User: The target is a secreted protein from the Mycobacterium simiae complex.

Target sequence: MHGWKRLAACGAAFTASMSTVATAGIATAGAEGGTIVVLDSKLRRCDFSLVSTVPMVPRSALGTGQVIVHTSGGKAVAEVTLSDAPAPGTHFDVVLIQEPRPAAGNCGPGDPGTAFSGLDTDAAGGGTVTVSDTIRPGTTGVWVLIQRPNPNSQNPAEFYTSEFVAPV

Starting minibinder: SREELEELLRYLKQKLEMKKFNPKNYAEQFKKYKEKGAKGPYFTEEYFKKQMAEMKQDQEELEALYEKYKKELQ

Advisor: All structures and binding outcomes here are computed predictions about the interface, untested by experiment.

User: What does the binder mutation Tyr42His do in the first round?

Advisor: Tyr42, in the binder's loop, touches target Phe48, Glu99, Pro100 and Val165 and hydrogen-bonds to Glu99 and the Asp47 backbone. Predicted binding is improved, so His42 enters the parent sequence. Histidine touches only Glu99 and Val165, but binder Gln14, Phe43 and Asp58 gain contacts with target Thr64, Gly141 and Lys42, respectively. The smaller ring may let the binder settle better.

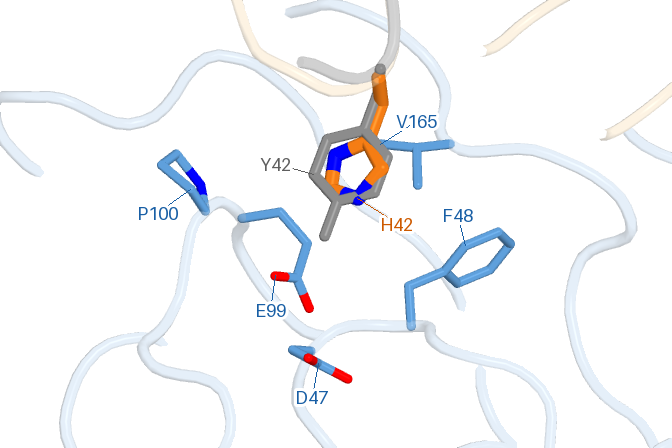
Tyr42His, with the old side chain gray, the new one orange, and target Asp47, Phe48, Glu99, Pro100 and Val165 blue. Here and below, any dashes link polar atoms that lie close in one sampled model; the discussion ignores those that don't recur across predictions.

User: What about Gln29Phe?

Advisor: Gln29, in helix 1, lies against target Thr35 and Phe164. This mutation reduces predicted binding. Phenylalanine keeps only Phe164, the binder shifts, and its Lys15 loses target Leu62 and Gly63. The rigid ring probably fits less well than flexible glutamine.

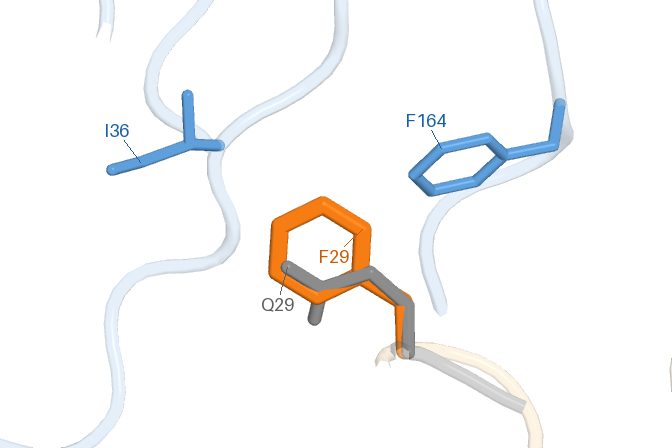
Gln29Phe beside target Ile36 and Phe164, with the old binder overlaid on the new pose.

User: And Leu65Arg?

Advisor: Leu65, in helix 2, has no consistent target partner. Predicted binding is essentially unchanged, and leucine stays. Arginine only grazes target Val54, Pro55 and Met56, which offer no complementary charge, while binder Gln14 and Asn22 lose hydrogen bonds to the target.

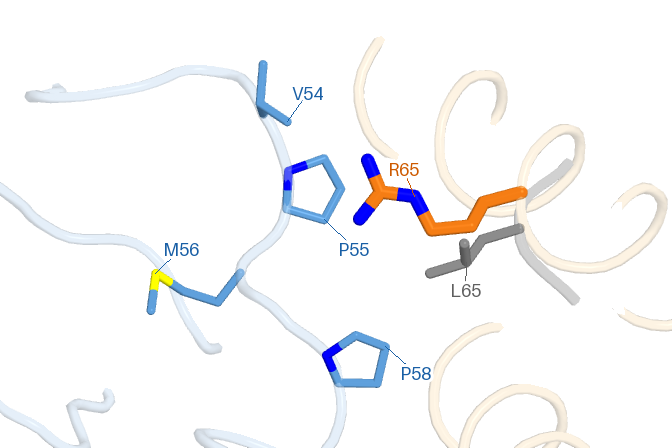
Leu65Arg with target Val54, Pro55, Met56 and Pro58.

User: How does Leu8Tyr fare?

Advisor: Leu8, in helix 1, rests on target Leu62. The swap leaves predicted binding about the same and is not kept. Tyrosine retains Leu62 and reaches target Arg59, a gain perhaps offset by binder Gln14 losing its hydrogen bond to target Thr64.

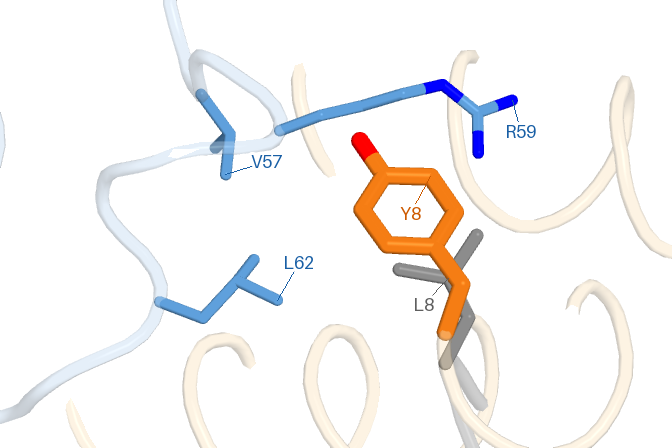
Leu8Tyr near target Val57, Arg59 and Leu62.

User: What happens with Tyr26Arg?

Advisor: Tyr26, in helix 1, leans on target Phe164. Predicted binding is reduced. Arginine still meets Phe164, but despite gains elsewhere, binder Asn22 and Asn25 lose their hydrogen bonds to target Glu163 and Ile36. An aromatic partner for Phe164 may keep this stretch aligned.

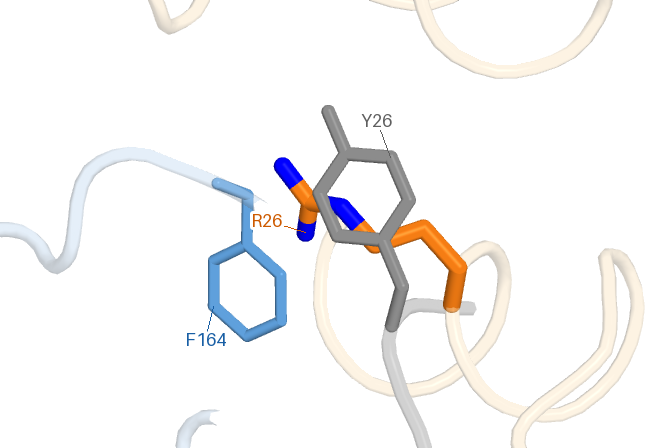
Tyr26Arg beside target Phe164.

User: And Gly40Arg?

Advisor: Gly40, in the loop, brushes target Thr140. Here predicted binding is greatly reduced. The variant cannot be placed reliably on the target, so its contacts are unknown. The loop may need glycine's flexibility or lack room for a long side chain.

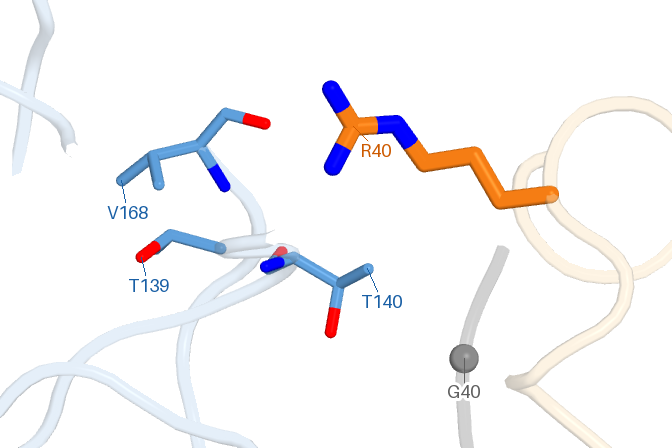
Gly40Arg overlaid on the earlier pose, with target Thr139, Thr140 and Val168.

User: What does Phe43Leu do?

Advisor: Phe43 extends from the loop across target Thr140, Gly141, Val165, Ala166 and Pro167. Leucine reduces predicted binding. It only skims Pro167, and the binder moves, losing helix 1 contacts with target Leu62 and Val38 while gaining some others. This patch seems to need the broad aromatic ring.

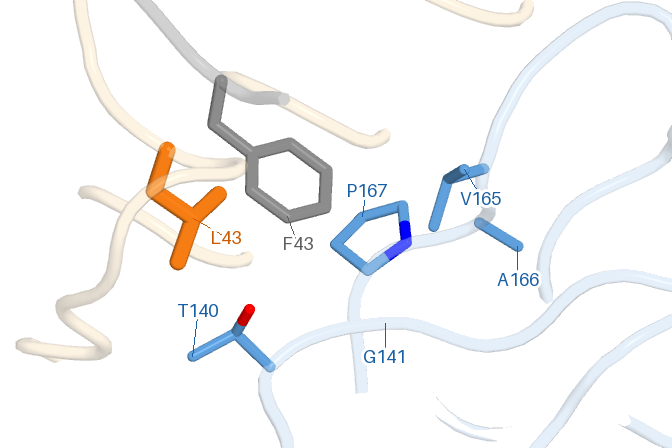
Phe43Leu with target Thr140, Gly141, Val165, Ala166 and Pro167.

User: What about Met18Ser?

Advisor: Met18, in helix 1, sits against target Val38 and Thr64. With serine, predicted binding is improved, and Ser18 joins His42 in the parent sequence. Serine touches both residues only lightly, while binder Phe21 gains target Ile36. Removing bulk may let the helix seat better, although binder Gln14 and Asp58 give up the contacts gained in the first round.

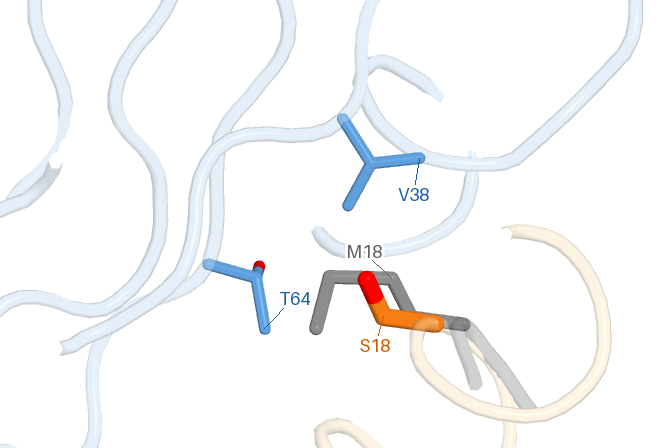
Met18Ser beside target Val38 and Thr64, with the old binder overlaid on the new pose.

User: How does Asn25Ile turn out?

Advisor: Asn25, in helix 1, touches target Ile36 and hydrogen-bonds to its backbone. The result is reduced predicted binding. Isoleucine meets target Val38 instead, and the binder shifts, its Phe21 losing both Ile36 and Val38. The hydrogen bond, which isoleucine's side chain cannot make, probably positions the helix along the target strand.

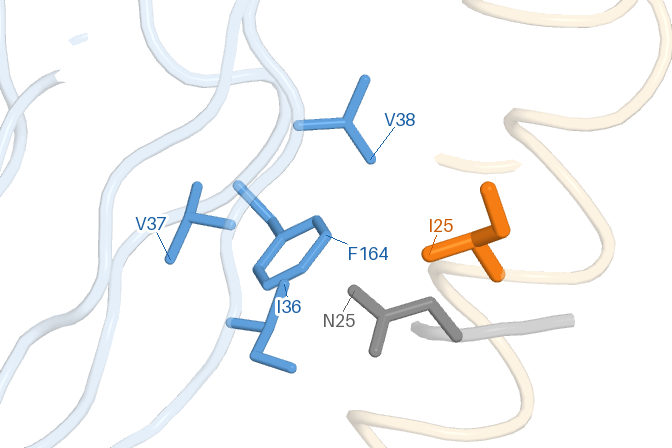
Asn25Ile with target Ile36, Val37, Val38 and Phe164.

User: And Leu5Ile?

Advisor: Leu5, early in helix 1, makes no lasting target contact. Predicted binding is sharply reduced. Isoleucine makes none either, and small changes elsewhere do not explain the drop. Its branching near the backbone might disturb the helix or the binder's own packing.

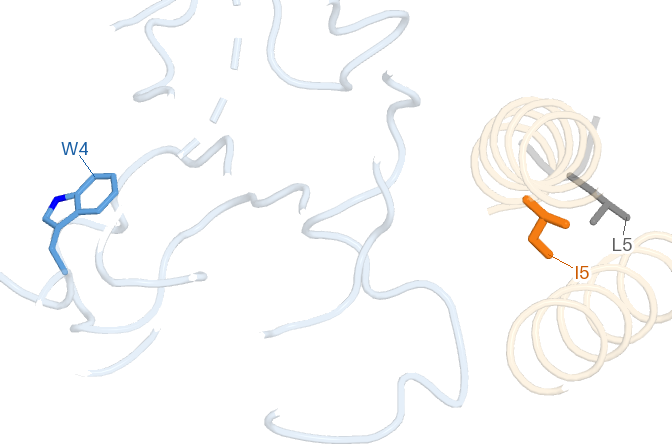
Leu5Ile with target Trp4.

User: What comes of Lys19Asn?

Advisor: Lys19, in helix 1, forms a salt bridge with target Asp40. This round greatly reduces predicted binding. Shorter, neutral asparagine hardly reaches Asp40, the binder moves, and its Asn22 loses the hydrogen bond to target Glu163. The charge pair likely anchors the helix.

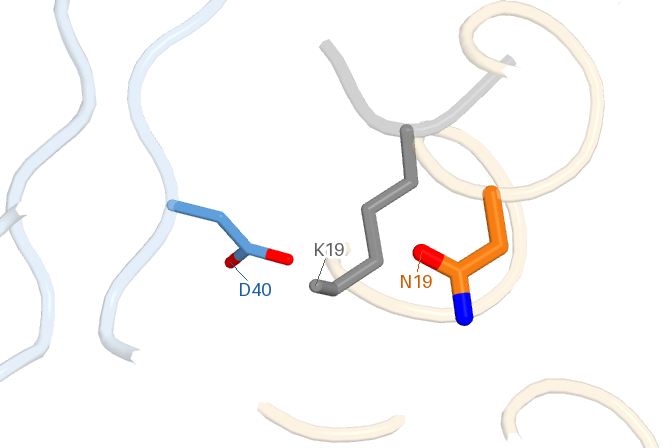
Lys19Asn beside target Asp40.

User: What about Arg10Ala?

Advisor: Arg10, in helix 1, has no regular partner on the target. Predicted binding is strongly reduced. Alanine grazes target Met1 and the pose changes, but the contacts reveal no clear cause.

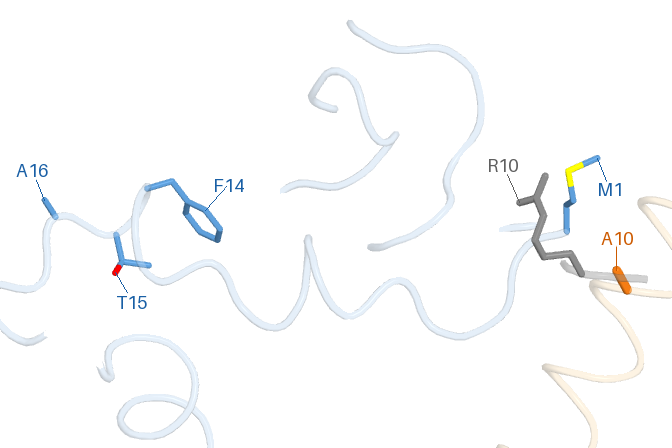
Arg10Ala with target Met1, Phe14, Thr15 and Ala16.

User: And Glu7Ser?

Advisor: Glu7, also in helix 1, lacks a stable target contact. Serine leaves predicted binding much reduced. It finds no partner either, and a new contact between binder Pro41 and target Pro100 does not account for the loss. Serine's weaker preference for helices may matter here.

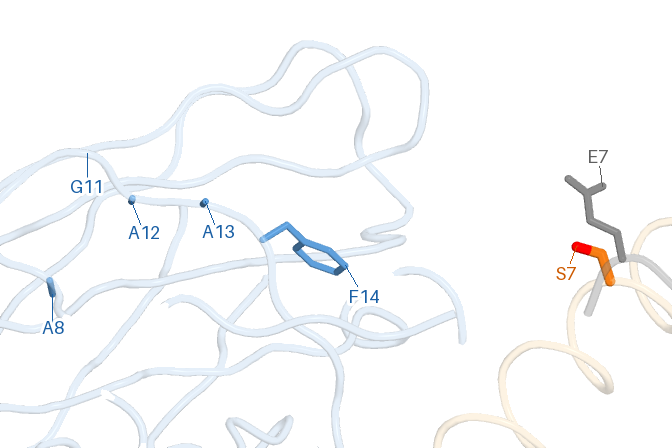
Glu7Ser with target Ala8, Gly11, Ala12, Ala13 and Phe14.

User: How does Met55Arg fare?

Advisor: Met55, in helix 2, nestles against target Glu163 and Phe164. Predicted binding is reduced by a wide margin. Arginine forms salt bridges with target Asp40 and Glu163, but leaves Phe164 and approaches the target's positive Arg44. The binder shifts, losing helix 1 contacts with target Ile36 and Val38. Repulsion and lost packing plausibly outweigh the new charge pairs.

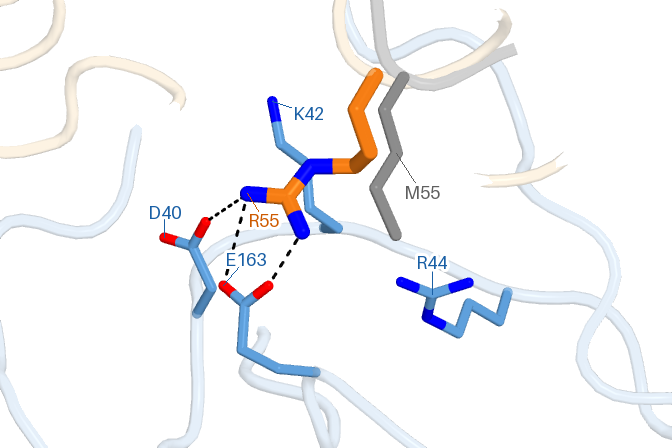
Met55Arg with target Asp40, Lys42, Arg44 and Glu163, the old binder overlaid on the new pose.

User: What does Arg10Lys do?

Advisor: The parent sequence's Arg10 again has no persistent target contact. Lysine reduces predicted binding, though less than alanine does. It gains no partner, and binder Tyr33 loses target Phe164. Together the two variants suggest that positive charge or length helps, but the contacts leave the preference for arginine unexplained.

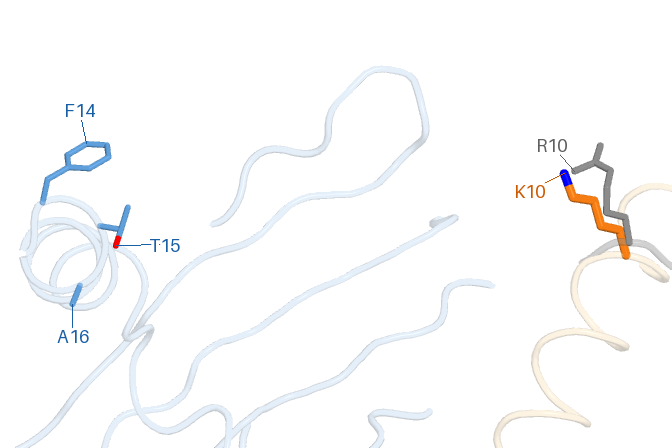
Arg10Lys with target Phe14, Thr15 and Ala16.

User: Which design is best overall?

Advisor: The Tyr42His/Met18Ser design has greatly improved predicted binding over the start, with a confidently modelled interface.

Final sequence: SREELEELLRYLKQKLESKKFNPKNYAEQFKKYKEKGAKGPHFTEEYFKKQMAEMKQDQEELEALYEKYKKELQ

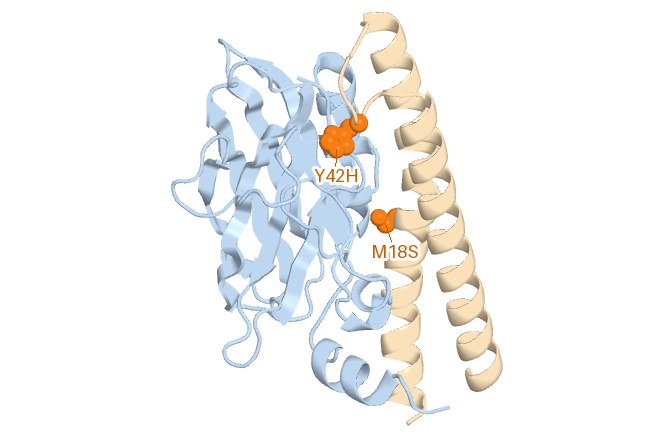
The final complex, with the target pale blue, the binder pale orange, and the Tyr42His/Met18Ser side chains as orange spheres.

User: What does this target want from a binder?

Advisor: The predictions favor aromatic and nonpolar side chains along target Phe164 to Pro167: binder Tyr26 and Met55 on Phe164, and Phe43 across Val165 to Pro167. Binder Tyr11, Phe21 and Tyr33 also cover nonpolar target surface, though no mutation tests them.

Polar side chains appear to set the alignment. Binder Lys19 supplies a positive charge for target Asp40, Asn25 an amide for the target's Ile36 backbone, and Gln29 a flexible fit against target Thr35 and Phe164. Smaller residues are favored at binder positions 18 and 42, namely serine and histidine, along with glycine at 40.

The predictions disfavor arginine at binder positions 26, 40 and 55, even where it adds salt bridges, and the hydrophobic replacements tried at 25 and 29. They also favor keeping binder Leu5, Glu7 and Arg10, which are sensitive to mutation despite having no consistent contact with the target.